Changing a nanobody's interface with a DUF2283 protein

The target is a DUF2283 domain-containing protein from Cyanobacteriota.

Target sequence: MKINYNSIEKTAYIELFSSEIIESEEVTSGIVYDFDAQEKIVGIELYHIEKLSIEELKSLYQVLETREEKQQLSDFLTSLIAVQAA

Starting nanobody, numbered sequentially along the chain: QVQLVESGGGLVQAGGSLRLSCAASRRAQGVYVMAWFRQAPGKEREFVAKILWLDDSTTYGDSVKGRFTISRDKGKNTVYLQMDSLKPEDTAVYYCAADYVDSGELTEEAFRYWGQGTQVTVSS

Predicted starting complex, target first:
Amino acid sequence: MKINYNSIEKTAYIELFSSEIIESEEVTSGIVYDFDAQEKIVGIELYHIEKLSIEELKSLYQVLETREEKQQLSDFLTSLIAVQAA
Amino acid sequence: QVQLVESGGGLVQAGGSLRLSCAASRRAQGVYVMAWFRQAPGKEREFVAKILWLDDSTTYGDSVKGRFTISRDKGKNTVYLQMDSLKPEDTAVYYCAADYVDSGELTEEAFRYWGQGTQVTVSS
């Protein structure tokens, strides 16, 4: 899993798989799921990250399959919260 | 879009039991919350129960607490509503709802995806 964060734009892209994106759905303001031809979530687009609630961020864990992916997301979110708390 | 299909509705005598099922059949991956609502004739749609996929946390409406149990089958993206000690007041169309995100609110506006509904009739 790869996470690309842009701290200036307050955007992130989480690449779960390198499969071709066929369709995207904005599931709430600031979260977009990218689907492949088999309707599998292959990427997650985040924007206006500073406006996302804790419950919205927790919903991302439901998409992840492995313990390593969940840990990587947790590390990312922890770093964002620590910075934004200042 | 997420597709929700309810089943298990029917006619049952007061004091009886019924189990509703709701399957998410399309784009079910990432569904984070599923819920049951109901609507009796001439009334607004009422929250019944919800479950979060992450930790199986449940919330119940006051009128069904202790009598209804929401549960899920992780392998099938299916949620269940076990309805025990049914009363004539439980007569309604029961709707399954789902969302990728939990707002924490228990209103119908909190859920983006809905099934067609299944009729439950409790005779006295």
């Amino acid at each position: 899993m790869k996470i690309n964060y842009n701290s200036i734009e307050k955007t992130a892209y989480i690449e779960l798989f390198s499969s071709e994106i066929i369709e995207s759905e904005e599931v709430t303001s600031g979260i977009v799921y990218d689907f492949d031809a088999q309707e599998k979530i292959v990427g997650i687009e985040l924007y206006h990250i500073e406006k996302l609630s804790i419950e919205e961020l927790k919903s991302l864990y439901q998409v992840l399959e492995t313990r390593e992916e969940k840990q990587q997301l947790s590390d990312f979110l922890t770093s964002l919260i620590a910075v934004q708390a200042a | 879009q997420v597709q929700l299909v309810e089943s298990g509705g029917g006619l049952v005598q007061a004091g009886g039991s019924l189990r509703l099922s709701c399957a998410a059949s399309r784009r079910a991956q990432g569904v984070y919350v599923m819920a049951w609502f109901r609507q009796a004739p001439g009334k607004e749609r009422e929250f019944v129960a919800k479950i979060l996929w992450l930790d199986d946390s449940t919330t119940y409406g006051d009128s069904v607490k202790g009598r209804f149990t929401i549960s899920r089958d992780k392998g099938k993206n299916t949620v269940y509503l076990q309805m025990d000690s049914l009363k004539p007041e439980d007569t309604a169309v029961y709707y399954c709802a789902a969302d990728y995100v939990d707002s924490g609110e228990l209103t119908e506006e909190a859920f983006r995806y809905w099934g067609q509904g299944t009729q439950v009739t409790v005779s006295s």

All structures and binding effects here are computed, and only experiments could confirm them.

The first candidate carries Arg27Gln in the nanobody's CDR1 loop, and it is expected to reduce affinity sharply. Arg27 lies against the target's Phe35 and forms salt bridges with its Glu23, Glu25 and Glu39. With glutamine, the complex cannot be modelled reliably, plausibly because a neutral, polar side chain neither balances this acidic patch nor packs as well. The starting design stays.

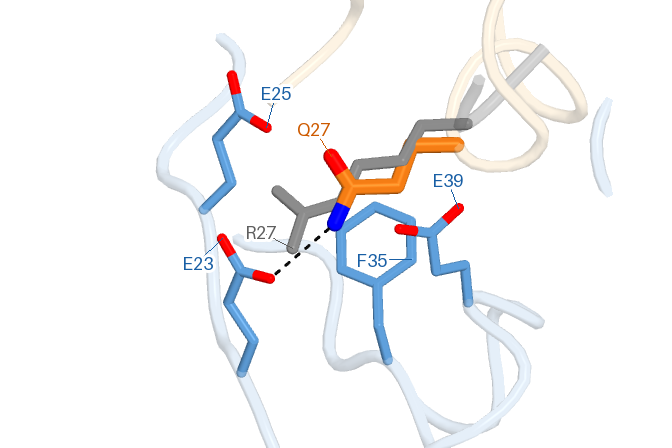
Arg27Gln beside target Glu23, Glu25, Phe35 and Glu39, with the old side chain in gray, the new one in orange and target residues in blue. In every panel, a dashed line is a polar contact in that particular model; a bond that most other predictions lack is treated as absent in the text.

Asp102Trp, in CDR3, is favored by the calculation. The aspartate sits close to the target's Glu55, another negative charge, whereas tryptophan rests against that residue. The binder's Tyr32 also gains a hydrogen bond to Glu55, although Val101 loses contact with target Glu56. Replacing repulsion with packing probably explains the gain, and this becomes the best design so far.

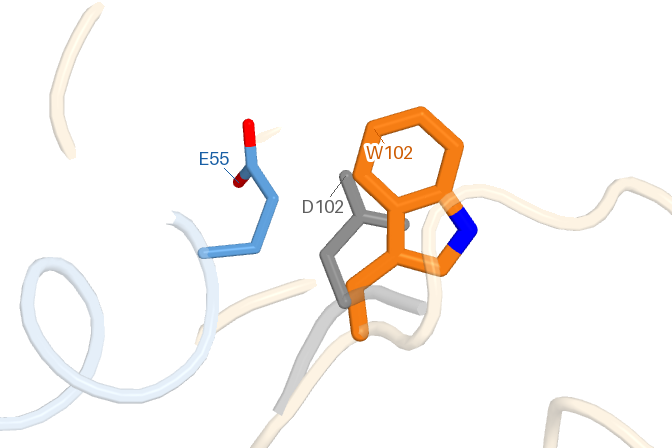
Asp102Trp next to the target's Glu55.

For Arg27Lys + Val31Ile, both in CDR1, the predicted effect is positive. Lysine keeps the salt bridges to target Glu23 and Glu25 and trades the one to Glu39 for a hydrogen bond from its own backbone, while the binder's Arg26 stops packing against Glu39. Position 31 only grazes target Gln62 with either side chain. Neither change can be credited alone, and both are carried forward.

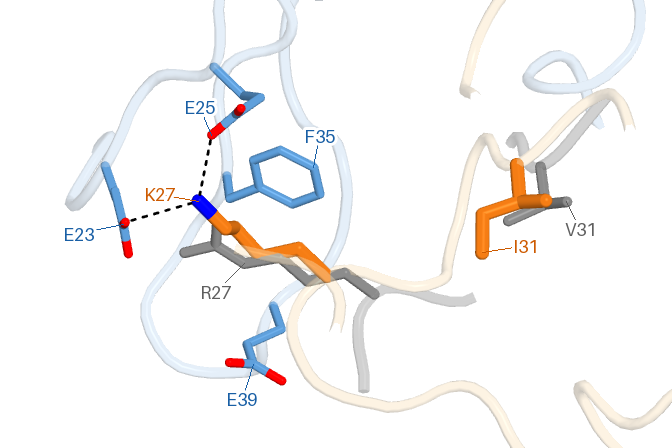
Arg27Lys + Val31Ile with target Glu23, Glu25, Phe35 and Glu39.

Arg112Pro, in CDR3, is strongly disfavored. Arginine hydrogen-bonds to the backbone of Glu26 in a target strand, and proline makes no lasting contact. The nanobody shifts, its Lys27 lets go of target Glu39, and its Tyr32 loses the bond to target Glu55. Proline's short ring cannot donate a hydrogen bond and may also distort the loop.

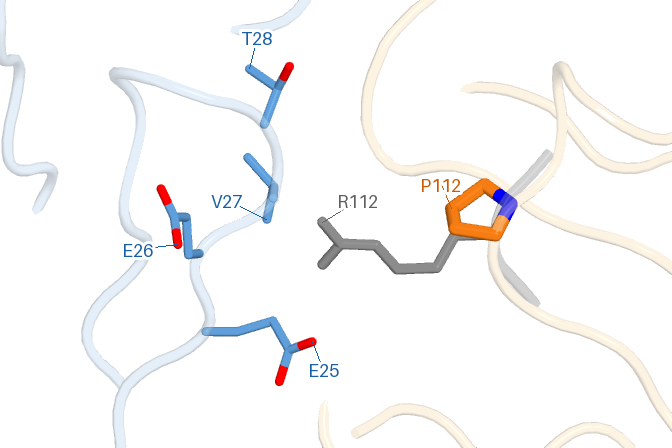
Arg112Pro alongside target Glu25, Glu26, Val27 and Thr28.

Tyr32Leu + Tyr113Met alters CDR1 and CDR3 together, with a large negative predicted effect. Leu32 touches Ser59 and Gln62 on a target helix but cannot keep tyrosine's hydrogen bond to Glu55. Met113 gives up the bond to target Glu25 and finds no stable partner. The binder's Leu54 and Trp102 lose packing too. Both lost hydroxyls may matter, though their shares cannot be separated.

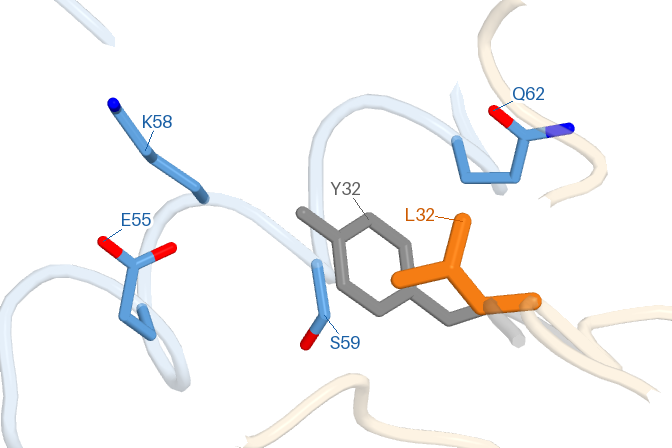
Tyr32Leu facing target Glu55, Lys58, Ser59 and Gln62.

Tyr32Pro is expected to reduce affinity greatly. Besides bonding to target Glu55, the tyrosine lies against Lys58 and Ser59, and with proline no dependable binding arrangement emerges. Losing the ring and hydroxyl while constraining the CDR1 backbone is a likely cause.

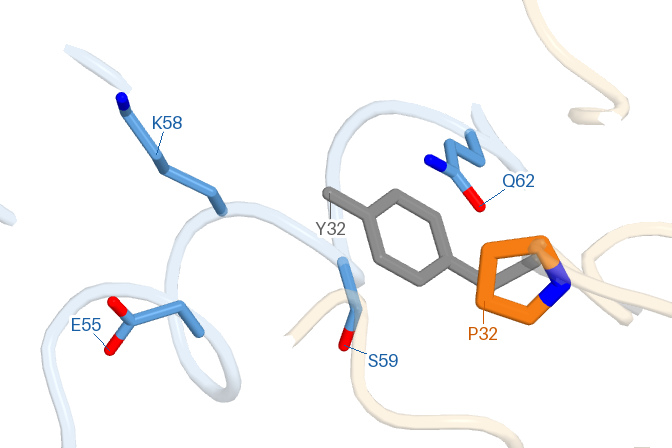
Tyr32Pro with the target's Glu55, Lys58, Ser59 and Gln62.

Trp53Leu, in CDR2, is expected to enhance affinity greatly. Tryptophan presses against target Gln62, which leucine hardly reaches. Elsewhere, the binder's Val101 gains contact with target Val27, and Lys27 stops packing against target Glu23. These small differences do not explain so large a gain, though less bulk may let the loops settle better. This is now the best design so far.

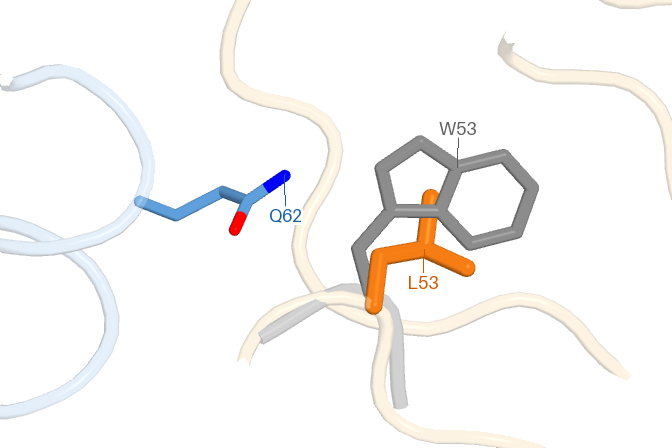
Trp53Leu near target Gln62.

The calculation disfavors the next candidate, Tyr32His. Histidine hydrogen-bonds to target Ser59 and touches Gln62, giving up tyrosine's contacts with Glu55 and Lys58, while the binder's Val101 picks up target Glu56. The shorter side chain apparently finds new partners that are worth less than the old ones.

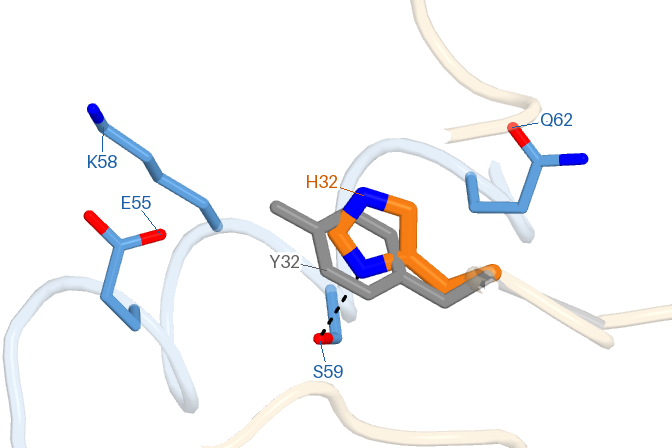
Tyr32His beside target Glu55, Lys58, Ser59 and Gln62.

With Gly30Trp + Leu53Gln, in CDR1 and CDR2, the predicted effect is strongly negative. Where glycine makes only faint contact, tryptophan spreads across the target's Phe35, Glu39, Lys40, Ile41 and Val63. However, the binder's Gln29 loses both its packing and its hydrogen bond with Ile41. Gln53, like leucine, just brushes target Gln62. The large ring may displace its neighbor, but the change at 53 could also contribute.

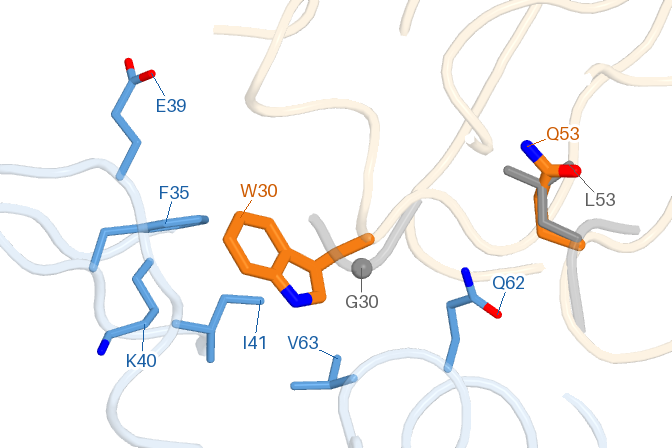
Gly30Trp + Leu53Gln with target Phe35, Glu39, Lys40, Ile41, Gln62 and Val63.

Val101Ile adds a carbon in CDR3 and is expected to reduce affinity. Both side chains sit against the target's Val27 and Thr28, so the contacts offer no explanation. The site may simply suit the smaller residue.

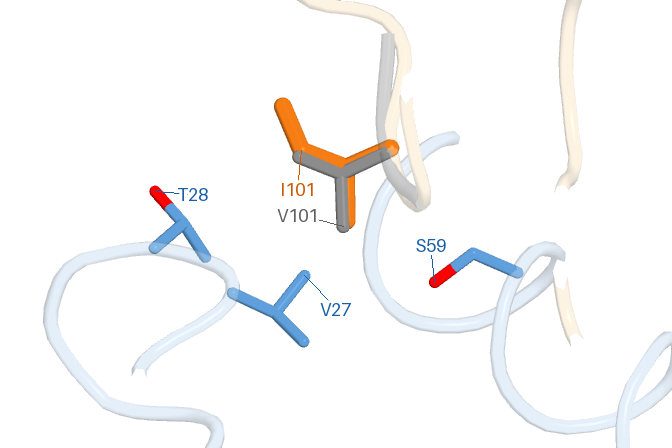
Val101Ile near target Val27, Thr28 and Ser59.

Lys27Phe is disfavored by the calculation. Phenylalanine keeps the packing against target Phe35 and Glu39 and the backbone hydrogen bond to Glu39, but it merely touches Glu23, where lysine forms a salt bridge. Together with the glutamine result, this suggests that the site rewards positive charge as well as packing.

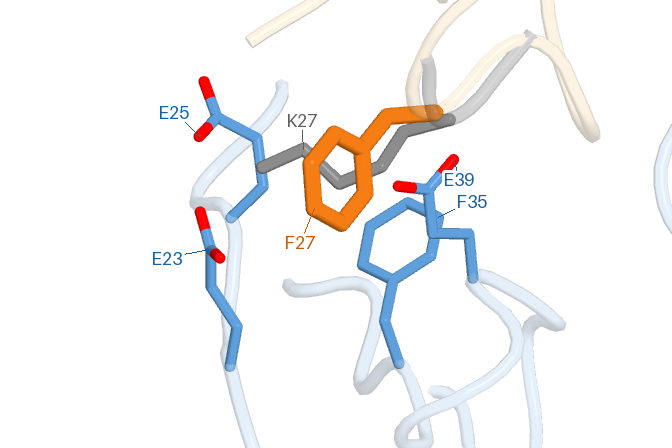
Lys27Phe among target Glu23, Glu25, Phe35 and Glu39.

Tyr100Pro, in CDR3, has a large negative predicted effect. Tyrosine covers Val27 and Tyr33 on the target's strands, and the proline version cannot be placed on the target with confidence. The change probably removes useful hydrophobic contact and may reshape the loop.

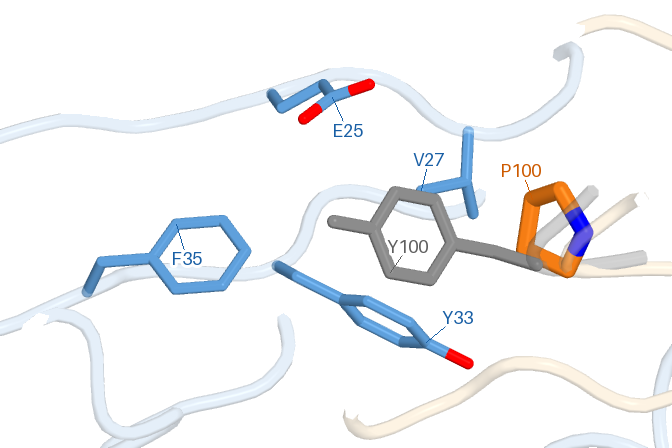
Tyr100Pro with target Glu25, Val27, Tyr33 and Phe35.

Next comes Leu54Val + Arg112Lys, which the calculation strongly disfavors. In CDR2, Val54 keeps a backbone hydrogen bond to target Gln62 but loses leucine's packing against Lys58 and Tyr61. Lys112 still bonds to the backbone of target Glu26 and adds a salt bridge to Glu25, yet loses arginine's packing and hydrogen bond with Val27. Either loss could be responsible.

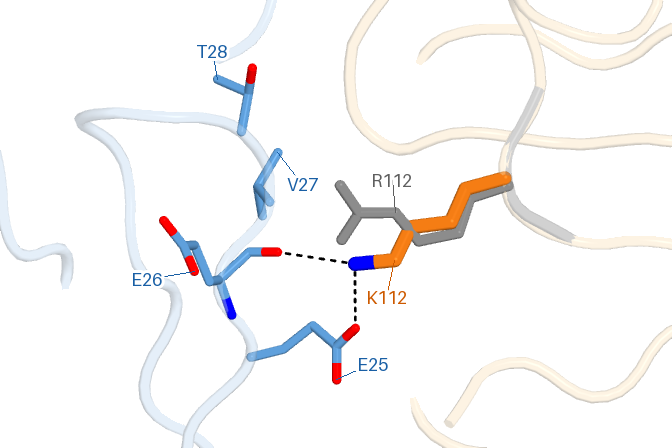
Arg112Lys beside target Glu25, Glu26, Val27 and Thr28.

Arg26Asn, in CDR1, leaves predicted affinity about the same. Arginine packs against target Glu39 and forms a salt bridge with it, while asparagine makes only glancing contact. That bridge seems to add little, as is common for charge pairs exposed to water. The best design so far keeps Arg26.

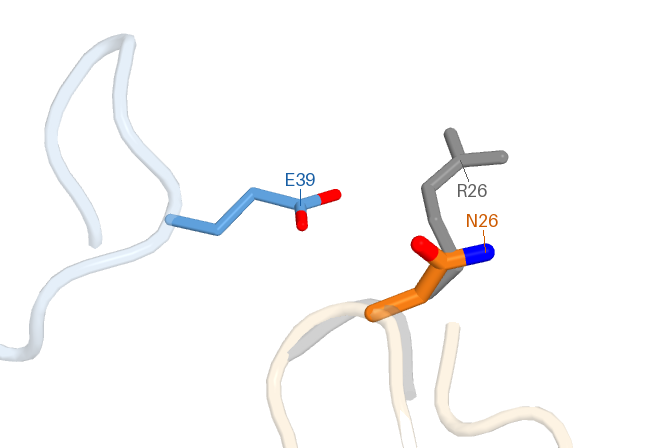
Arg26Asn next to target Glu39.

Tyr32Phe + Arg112Lys is expected to reduce affinity substantially. Phenylalanine still lies against target Lys58 and Ser59 but lacks the hydroxyl that bonds to Glu55, and the binder's Trp102 also leaves Glu55. Lys112 again exchanges its hold on target Val27 for a salt bridge with Glu25. Neither change is isolated, but each removes a specific hydrogen bond despite looking conservative.

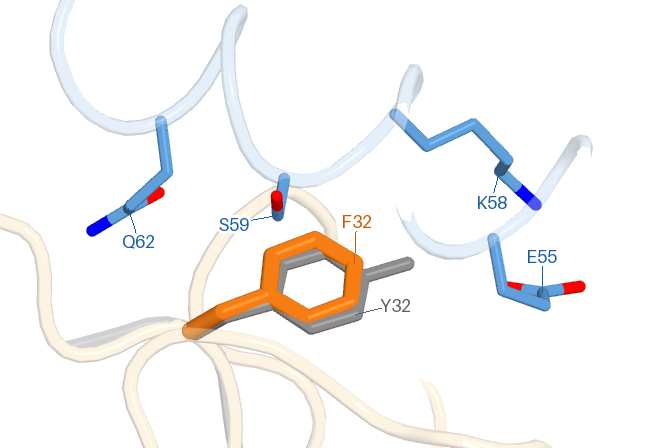
Tyr32Phe facing target Glu55, Lys58, Ser59 and Gln62.

For Gln29Leu + Val101Met, in CDR1 and CDR3, the predicted effect is strongly negative. Leu29 still touches target Ile41 but cannot make glutamine's hydrogen bond to its backbone. Met101 reaches beyond target Val27 and Thr28 to Glu55, Glu56 and Ser59. Nearby contacts rearrange, with the binder's Lys27 losing its bond to target Glu39 and Trp102 its contact with Glu55. The missing amide, crowding by methionine, or both may be to blame.

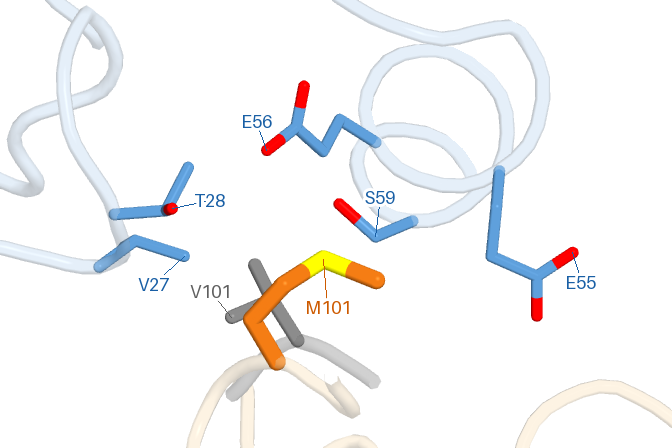
Val101Met with target Val27, Thr28, Glu55, Glu56 and Ser59.

The best design overall carries Arg27Lys + Val31Ile + Trp53Leu + Asp102Trp. The calculation strongly favors it over the starting nanobody, and its interface is modelled with confidence.

Final sequence: QVQLVESGGGLVQAGGSLRLSCAASRKAQGIYVMAWFRQAPGKEREFVAKILLLDDSTTYGDSVKGRFTISRDKGKNTVYLQMDSLKPEDTAVYYCAADYVWSGELTEEAFRYWGQGTQVTVSS

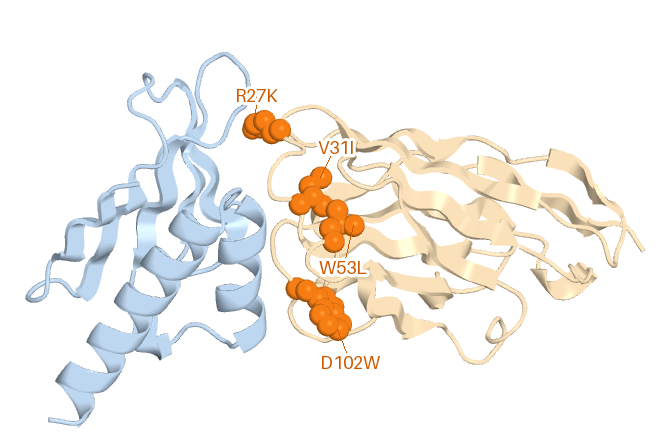
The final complex, with the target in pale blue, the binder in pale orange and side chains that differ from the start as orange spheres.

Against this target, the predictions favor a positive side chain at binder position 27, facing the acidic patch of Glu23, Glu25 and Glu39, while the charge at 26 appears dispensable. Along the target helix, they favor tyrosine at 32, with its hydroxyl reaching Glu55, tryptophan over a repelling aspartate at 102, and leucine over tryptophan at 53. Around the target's Val27, they favor the binder's aromatic Tyr100, compact Val101 and Arg112, which hydrogen-bonds to the target backbone.

The binder's Gln29 and Tyr113 as hydrogen-bond donors, and its Ile31 and Leu54 as hydrophobic residues, also look worth keeping, though that evidence comes only from paired changes. The predictions disfavor proline at 32, 100 and 112, as well as candidates that add bulk at 30 or 101. Extra contacts are a poor guide here, since several candidates that gain them at the cost of existing hydrogen bonds are expected to bind more weakly.